Side-chain changes in a minibinder against a bacterial DUF1643 protein

The target is a bacterial DUF1643 domain-containing protein.

Target sequence: MQKNAIFSKDRKYRYILSRIWDETKPMIMIIGLNPSIADEREDDPTIRRCISFSKSWGYGGVYMLNLFAFRATQPSNMFEAMNPIGSENDNFIEIYSKKVDKIVCAWGNHGVYKNRSHYIRENFNNLFYLKMNQSGEPSHPLYLKSDLVLQKWK

Starting minibinder, 70 residues: MSSLSKKQKEFLIDLLRLGERRIRPENRPEYEEFYKKFLKRIEETKDGSPEYFQKLTQMVVDFNEELFSR

Computed backbone of the complex, before any changes:
Amino acid sequence: MQKNAIFSKDRKYRYILSRIWDETKPMIMIIGLNPSIADEREDDPTIRRCISFSKSWGYGGVYMLNLFAFRATQPSNMFEAMNPIGSENDNFIEIYSKKVDKIVCAWGNHGVYKNRSHYIRENFNNLFYLKMNQSGEPSHPLYLKSDLVLQKWK
Amino acid sequence: MSSLSKKQKEFLIDLLRLGERRIRPENRPEYEEFYKKFLKRIEETKDGSPEYFQKLTQMVVDFNEELFSR
Repeated sequence: MQKNAIFSKDRKYRYILSRIWDETKPMIMIIGLNPSIADEREDDPTIRRCISFSKSWGYGGVYMLNLFAFRATQPSNMFEAMNPIGSENDNFIEIYSKKVDKIVCAWGNHGVYKNRSHYIRENFNNLFYLKMNQSGEPSHPLYLKSDLVLQKWK
Repeated sequence: MSSLSKKQKEFLIDLLRLGERRIRPENRPEYEEFYKKFLKRIEETKDGSPEYFQKLTQMVVDFNEELFSR
């Protein structure tokens, strides 16, 4: 499996995490809230779930991006950051959106913070989700059932 | 001995051009100089490895961040 990640120079922001296990198959993008501990070598529980889902859907790799590129294990630390989105984050979402079959939205209820859910919905098509929260925001993939299938959002 | 693929070169150029959209006028000469040197580097390199491609990608990211953080 190919493992890569691209960070800001100070490594406070992670713009993309990639995991590729079969280059002959299409790639999928998953957009979460913000990065935690995974890097170019180590996985975390979230990316392990995303790999498992992506394999079950027939994909050969996953690009993990986020509404906010600021690395934090707790969302409260992200909300305190002066610039939680990160200067290159939207550029990475845009360029990688052209390299994938589908975009899966999985950022949870906090995705409304700084209008980020709205930004994605306004600027991208071919959006999917696994489960929709009562708020109208797509659920985070951690702790979801392993047999969920993609549902079209727009 | 293999050069970067066409797709790798296109990705690097596209990423650099996305950064261009945010250039303040006072930084344009520095951007143009980097663009020329970077384009020459990716066209002339004999290292088409995934590792070098990742290094080149990081160079563009670092440049874009530095230029726009000012």

All structures and binding effects here are computed estimates that only experiments could confirm.

The first step put serine in place of the binder's Gln54, a helix 3 residue that hydrogen-bonded to the backbone of target Ala5. The variant was predicted to engage the target about as tightly as the parent sequence (the best design so far), which was kept. Ser54 bonded to target Asn4 instead, and binder Arg21 gained a bond to target Asn91, so one polar contact apparently substituted for another.

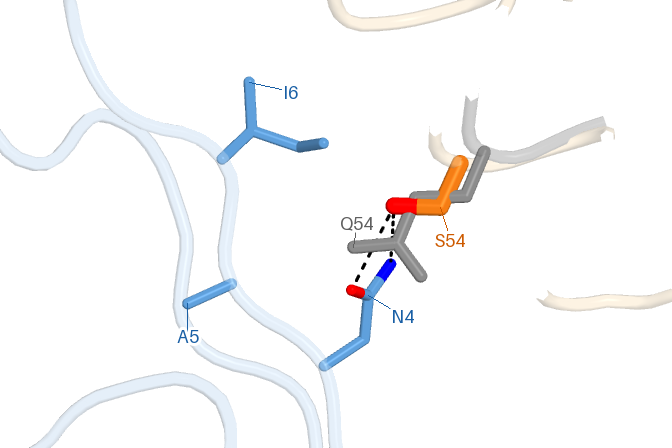
Serine in place of Gln54 near target Asn4, Ala5 and Ile6, with the old side chain gray, the new one orange and target residues blue. The close-ups each come from a single predicted structure, whose polar contacts are dashed; the text counts only contacts that most of the models share.

The second step put leucine in place of the same Gln54, again replacing the Ala5 contact. This change sharply decreased predicted affinity, and no reliable binding pose emerged. Unlike glutamine and serine, a leucine side chain cannot hydrogen-bond, which suggests that this spot favors a polar group.

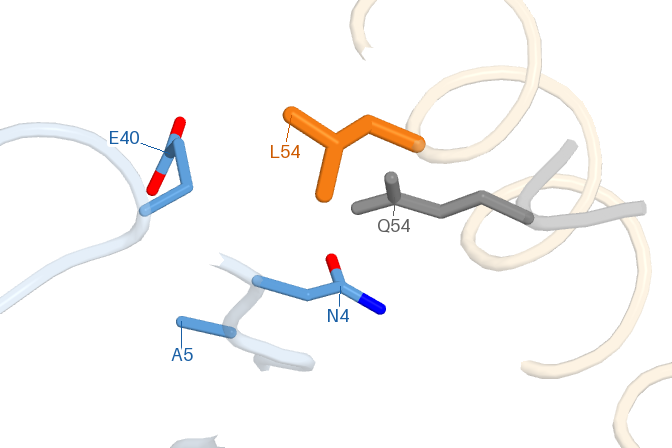
Leucine in place of Gln54, with target Asn4, Ala5 and Glu40.

Next came serine in place of the binder's Arg22, on helix 1, which bonded to the backbone of target Ser87 and formed a salt bridge with target Glu88. My reading of the prediction is that this greatly weakened binding. The binder could not be placed with confidence. Serine is uncharged and probably too short to reach that loop.

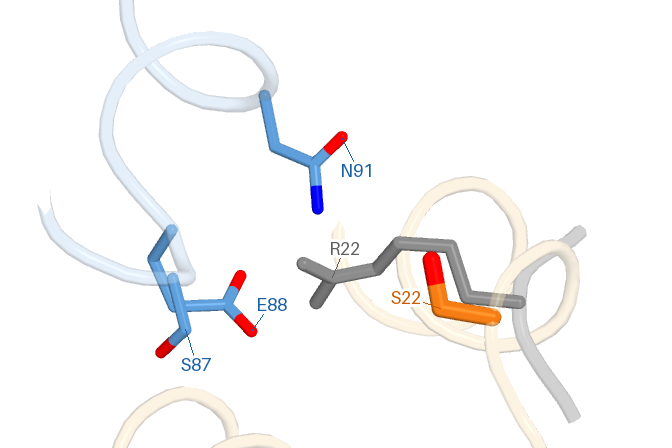
Serine in place of Arg22, with target Ser87, Glu88 and Asn91.

The fourth step put isoleucine in place of Leu18, methionine in place of Arg22, threonine in place of Gln58 and asparagine in place of Glu65. On the target, Leu18 lay against Asn91 and Ile95, Arg22 held Ser87 and Glu88, and Gln58 bonded to the Phe7 backbone. Glu65 bonded to Tyr15 and the Lys9 backbone while touching Ser8 and Glu88. Per the model, the combination probably lowered affinity a great deal, leaving no dependable pose. Several polar links were altered together, so no single change can be blamed.

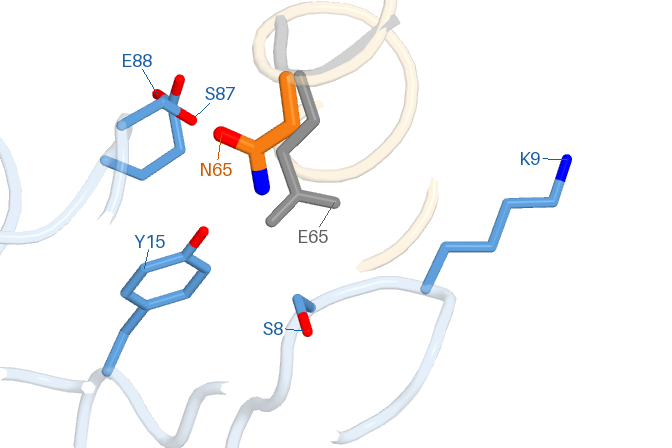
Asparagine in place of Glu65, overlaid on the parent's pose, with target Ser8, Lys9, Tyr15, Ser87 and Glu88.

The fifth step put histidine in place of the binder's Leu15, which rested on target Phe92 and Ile95. In the model, the variant behaved as a severely compromised binder and found no convincing pose. A polar, rigid ring probably suits this hydrophobic patch poorly.

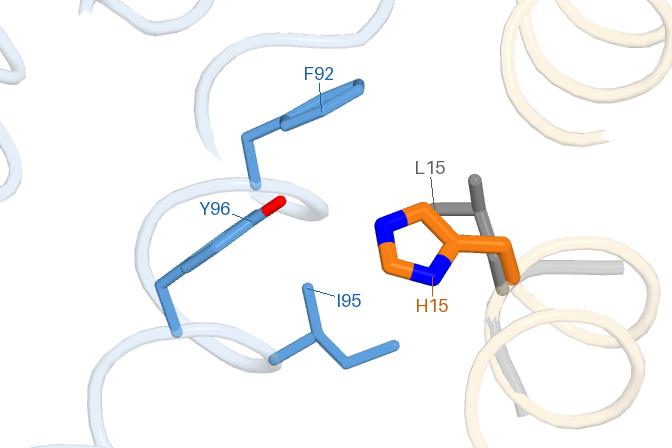
Histidine in place of Leu15, overlaid on the parent's pose, with target Phe92, Ile95 and Tyr96.

The sixth step combined glutamate in place of Asp14, isoleucine in place of Leu15, and leucines in place of Arg22 and Gln58. Asp14 and Leu15 both touched target Ile95, Leu15 also met Phe92, and the other two bonded to the target backbone at Ser87 and Phe7. This binder was predicted to engage far less tightly than the parent sequence, and its pose was uncertain. Losing those backbone bonds is a plausible cause, though the changes cannot be separated.

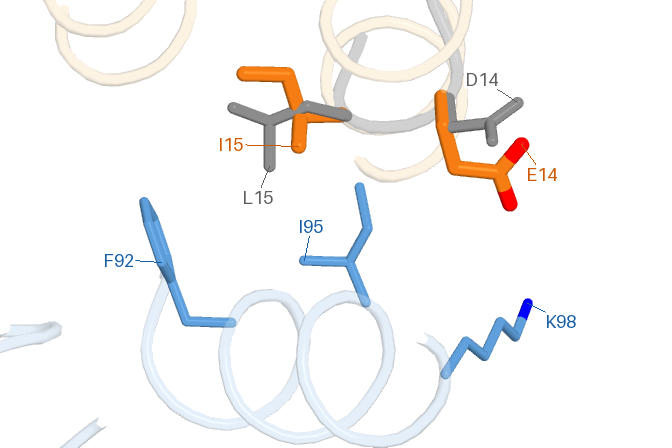
Isoleucine in place of Leu15 and glutamate in place of Asp14, overlaid on the parent's pose, with target Phe92, Ile95 and Lys98.

The seventh step put leucine in place of the binder's Glu65, the helix 3 residue bonded to target Tyr15 and the Lys9 backbone. The change cut predicted affinity drastically, with no trustworthy pose. A carboxylate accepts hydrogen bonds, whereas leucine would likely cover those target groups without satisfying them.

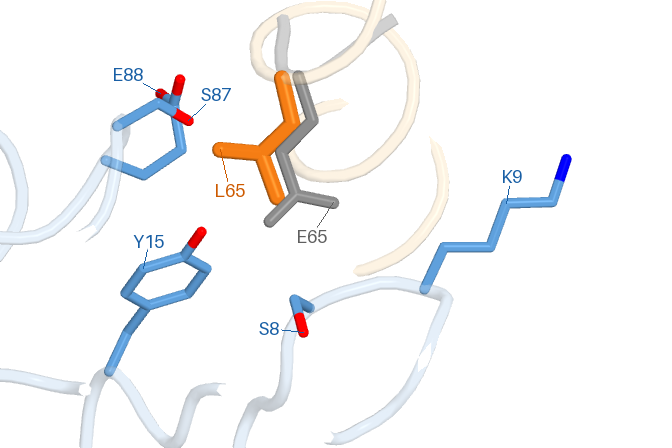
Leucine in place of Glu65, overlaid on the parent's pose, with target Ser8, Lys9, Tyr15, Ser87 and Glu88.

The eighth step put asparagine in place of Leu15, isoleucine in place of Leu18, tryptophan in place of Arg21 and glutamate in place of Asp62. The leucines covered target Asn91, Phe92 and Ile95, Arg21 formed a salt bridge with target Glu94, and Asp62 only grazed target Lys9. Going by the prediction, this set greatly weakened binding and gave no clear pose. A polar residue at 15 is one suspect, but it was not isolated here. The starting design was still the parent sequence.

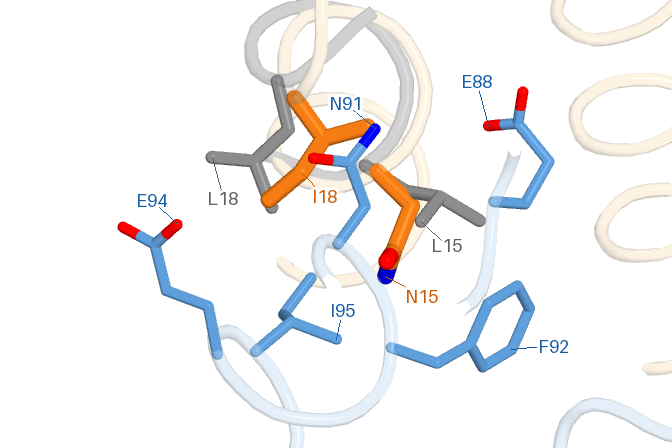
Isoleucine in place of Leu18 and asparagine in place of Leu15, overlaid on the parent's pose, with target Glu88, Asn91, Phe92, Glu94 and Ile95.

The ninth step put isoleucine in place of Phe11, lysine in place of Arg22, glutamate in place of Thr45 and leucine in place of Thr57. On the target, Phe11 touched Ile95, Tyr96 and Lys99, Arg22 held Ser87 and Glu88, and Thr57 touched Ile6. Thr45, in a binder loop, had no lasting contact. Per the model, the set probably boosted affinity, and it became the parent sequence.

Ile11 kept the same partners, Lys22 kept only the Ser87 backbone bond, Glu45 made no steady contact, and Leu57 added target Phe92. Binder Lys7 and Glu10 now met target Lys99, the latter through a salt bridge. Binder Pro50 reached target Gln2, while Glu65 left target Glu88. The binder may have seated better overall, but this step alone credits no single change.

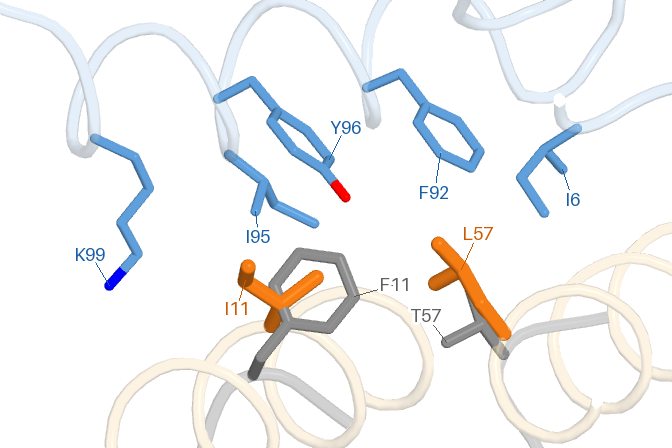
Isoleucine in place of Phe11 and leucine in place of Thr57, with target Ile6, Phe92, Ile95, Tyr96 and Lys99.

The tenth step put glutamine in place of the binder's Asn64, which touched and hydrogen-bonded to target Glu88. The variant behaved as an improved binder in the model and was carried forward. Gln64 still touched Glu88 but lost the bond, while neighboring Glu65 gained one to target Ser87. That exchange does not clearly explain the gain.

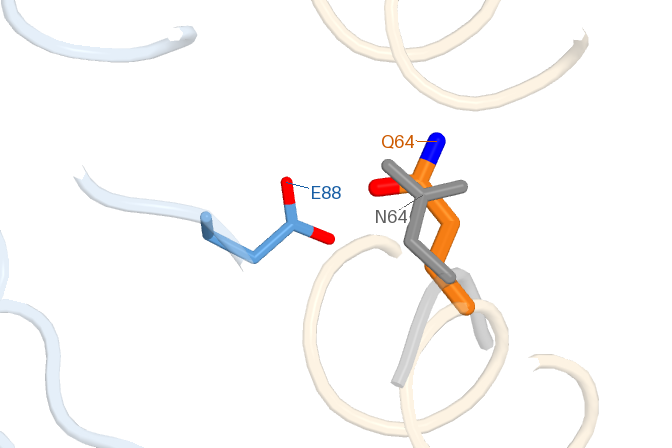
Glutamine in place of Asn64, with target Glu88.

The eleventh step put tyrosine in place of the binder's Phe68, which lay against target Ser87 and Glu88. This binder was predicted to engage more tightly than the parent sequence and replaced it. Tyr68 kept both contacts and added a hydrogen bond to Glu88. The hydroxyl probably gave that acidic side chain a partner at no cost in ring packing.

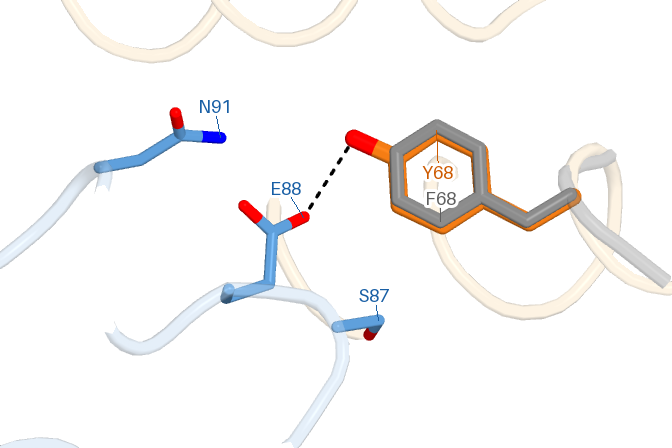
Tyrosine in place of Phe68, with target Ser87, Glu88 and Asn91.

The twelfth step put glutamine in place of Pro50, which touched target Gln2 from the binder's helix 3. The change left predicted affinity about the same, so proline stayed. Gln50 touched the same residue, suggesting that this contact does not depend on the proline ring.

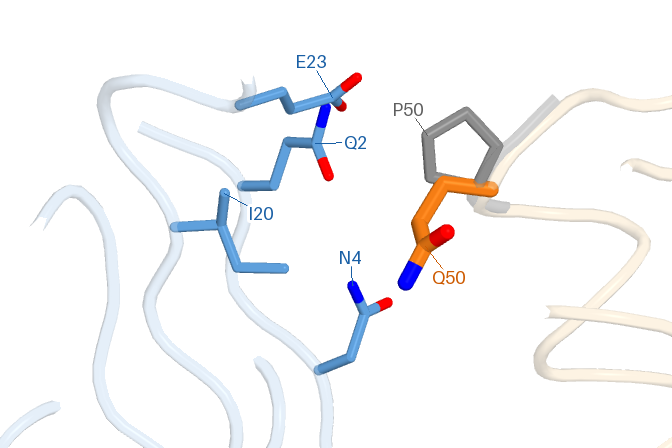
Glutamine in place of Pro50, with target Gln2, Asn4, Ile20 and Glu23.

The thirteenth step restored threonine in place of the binder's Leu57, which sat on target Ile6 and Phe92. As I read the prediction, binding was essentially unchanged, and leucine was kept. Thr57 now reached both residues too, so the larger side chain was probably not the source of the ninth step's gain.

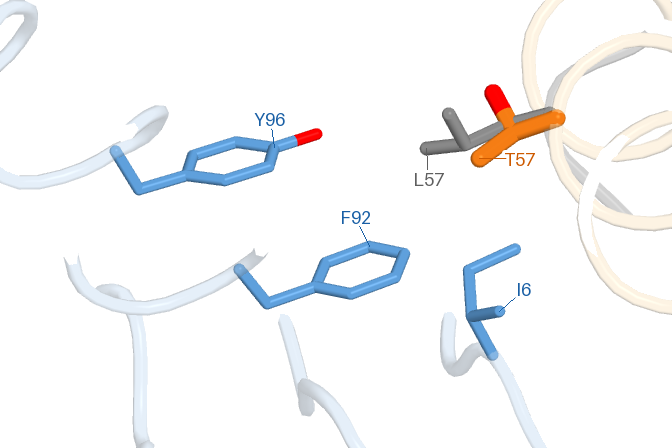
Threonine in place of Leu57, with target Ile6, Phe92 and Tyr96.

The fourteenth step put isoleucine in place of the binder's Leu15, still resting on target Phe92 and Ile95. Per the model, this probably lowered affinity, and it was dropped. Ile15 had the same partners, so the contacts do not explain the loss. Branching closer to the backbone may fit less well, implying that shape matters here as well as hydrophobicity.

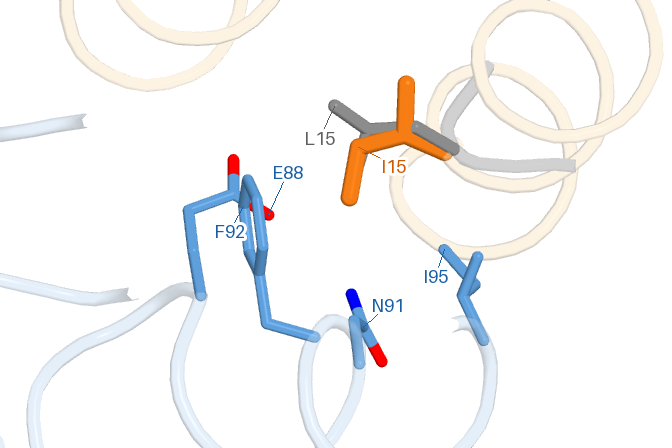
Isoleucine in place of Leu15, with target Glu88, Asn91, Phe92 and Ile95.

The fifteenth step put phenylalanine in place of the binder's Val61, nestled against target Ile6, Tyr15 and Phe92. The variant behaved as a badly compromised binder in the model. Phe61 additionally reached target Phe7 and Glu88, and binder Asp14 and Arg21 formed salt bridges with target Lys99 and Glu94. However, binder Lys7 lost target Lys99 and a hydrogen bond to Tyr63, and Ile11 lost target Ile95. The bulky ring probably wedged the binder out of position.

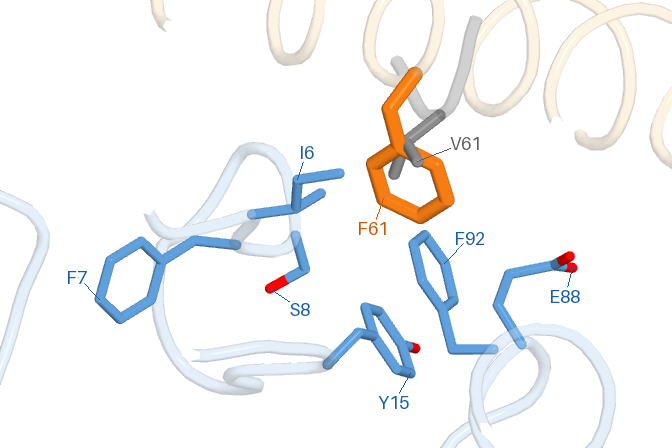
Phenylalanine in place of Val61, with target Ile6, Phe7, Ser8, Tyr15, Glu88 and Phe92.

The sixteenth step put phenylalanine in place of Lys22, glutamate in place of Asn27, threonine in place of Leu57 and aspartate in place of Glu65. On the target, Lys22 bonded to Ser87, Leu57 touched Ile6 and Phe92, and Glu65 bonded to Lys9, Tyr15 and Ser87. Asn27, on helix 2, had no regular partner. This binder was predicted to engage far less tightly than the parent sequence, without a credible pose. Threonine alone had been tolerated, so the lost amine at 22 and shorter acid at 65 are likelier causes.

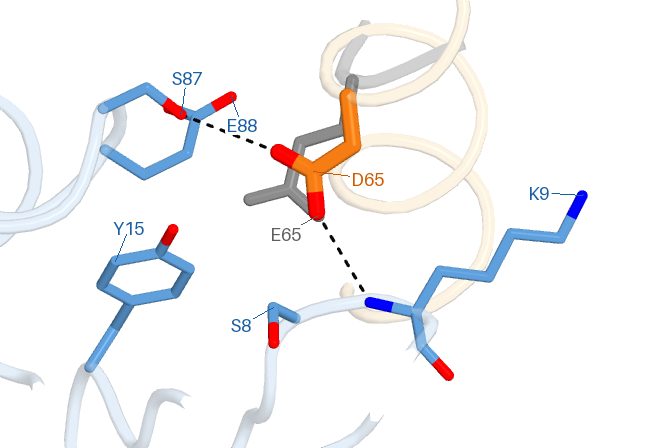
Aspartate in place of Glu65, with target Ser8, Lys9, Tyr15, Ser87 and Glu88.

The seventeenth step restored phenylalanine in place of the binder's Ile11, which touched target Ile95, Tyr96 and Lys99. The change decreased predicted affinity steeply. Phe11 kept those partners and binder Arg21 paired with target Glu94, but Lys7 and Glu10 both lost target Lys99, and Lys7 lost target Tyr63. The smaller isoleucine seems to let this end of helix 1 settle against the target, and likely contributed to the ninth step's gain.

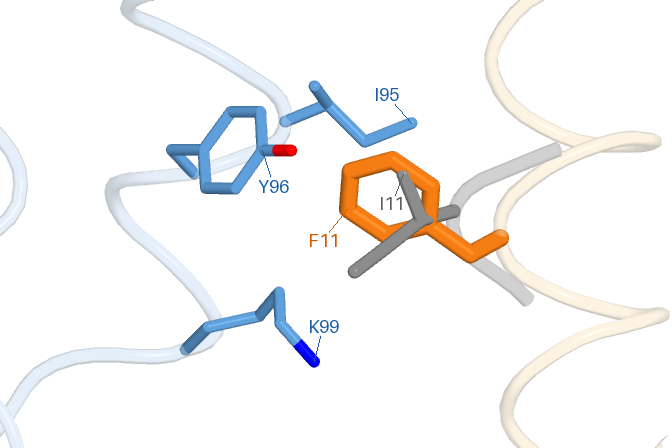
Phenylalanine in place of Ile11, with target Ile95, Tyr96 and Lys99.

The eighteenth step put tyrosine in place of the binder's Leu18, which lay across target Asn91, Glu94 and Ile95. The prediction suggests that this weakened binding. Tyr18 kept those contacts and added a hydrogen bond to target Lys98, so the contacts alone do not account for it. The ring may fit this helix surface less well.

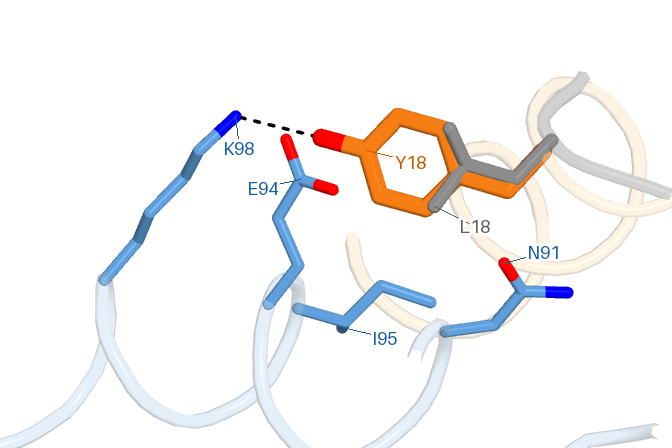
Tyrosine in place of Leu18, with target Asn91, Glu94, Ile95 and Lys98.

The nineteenth step put threonine in place of the binder's Lys22, which bonded to the backbone of target Ser87. Per the model, this probably lowered affinity greatly. Thr22 only brushed Ser87, and binder Lys7, Glu65 and Tyr68 lost their bonds to target Tyr63, Ser87 and Glu88, respectively. New links from Arg21 to target Asn91 and Glu94 did not compensate. As with serine, a short neutral side chain apparently could not anchor this loop.

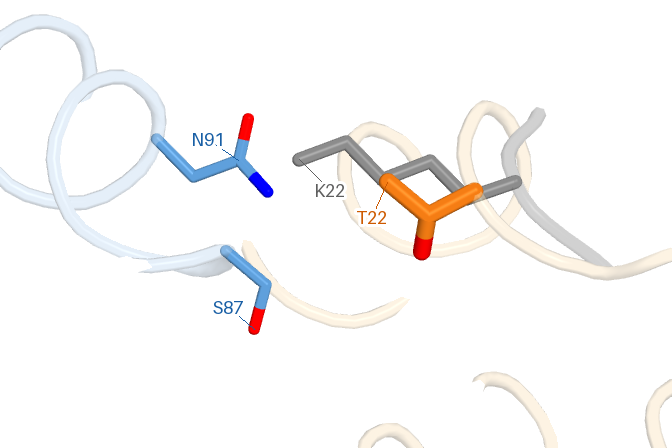
Threonine in place of Lys22, with target Ser87 and Asn91.

The best design overall came from the eleventh step and carried Ile11, Lys22, Glu45, Leu57, Gln64 and Tyr68. It was predicted to bind far better than the start, with a confidently modelled interface.

Final sequence: MSSLSKKQKEILIDLLRLGERKIRPENRPEYEEFYKKFLKRIEEEKDGSPEYFQKLLQMVVDFQEELYSR

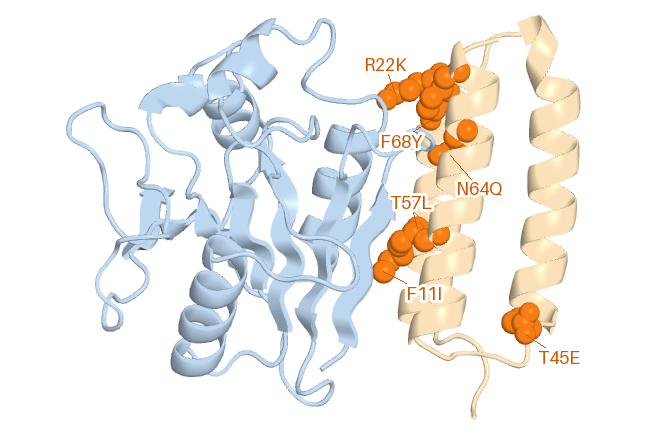
The whole final complex, with the target pale blue, the binder pale orange and side chains that differ from the start as orange spheres.

For this target, the predictions favor aliphatic side chains of the right shape on the hydrophobic patch formed by its Ile6, Tyr15, Phe92, Ile95 and Tyr96. In the binder, that means isoleucine at 11, leucine at 15 and 18, and valine at 61. Aromatic rings were disfavored at all four positions, even when they added contacts, as was isoleucine at 15. Binder positions 50 and 57 were more forgiving.

Around that patch, the predictions favor polar partners: a long, positive side chain at binder position 22 for the target's Ser87 backbone, glutamate at 65 for its Lys9 backbone and Tyr15, glutamine at 64 and tyrosine at 68 beside its Glu88, and glutamine or serine at 54. The best model also had Gln58 bonded to the target's Phe7 backbone and Lys7 and Glu10 against its Lys99, though none of these was varied alone. The polar sites argue against short neutral residues at 22 and against leucine at 54 or 65.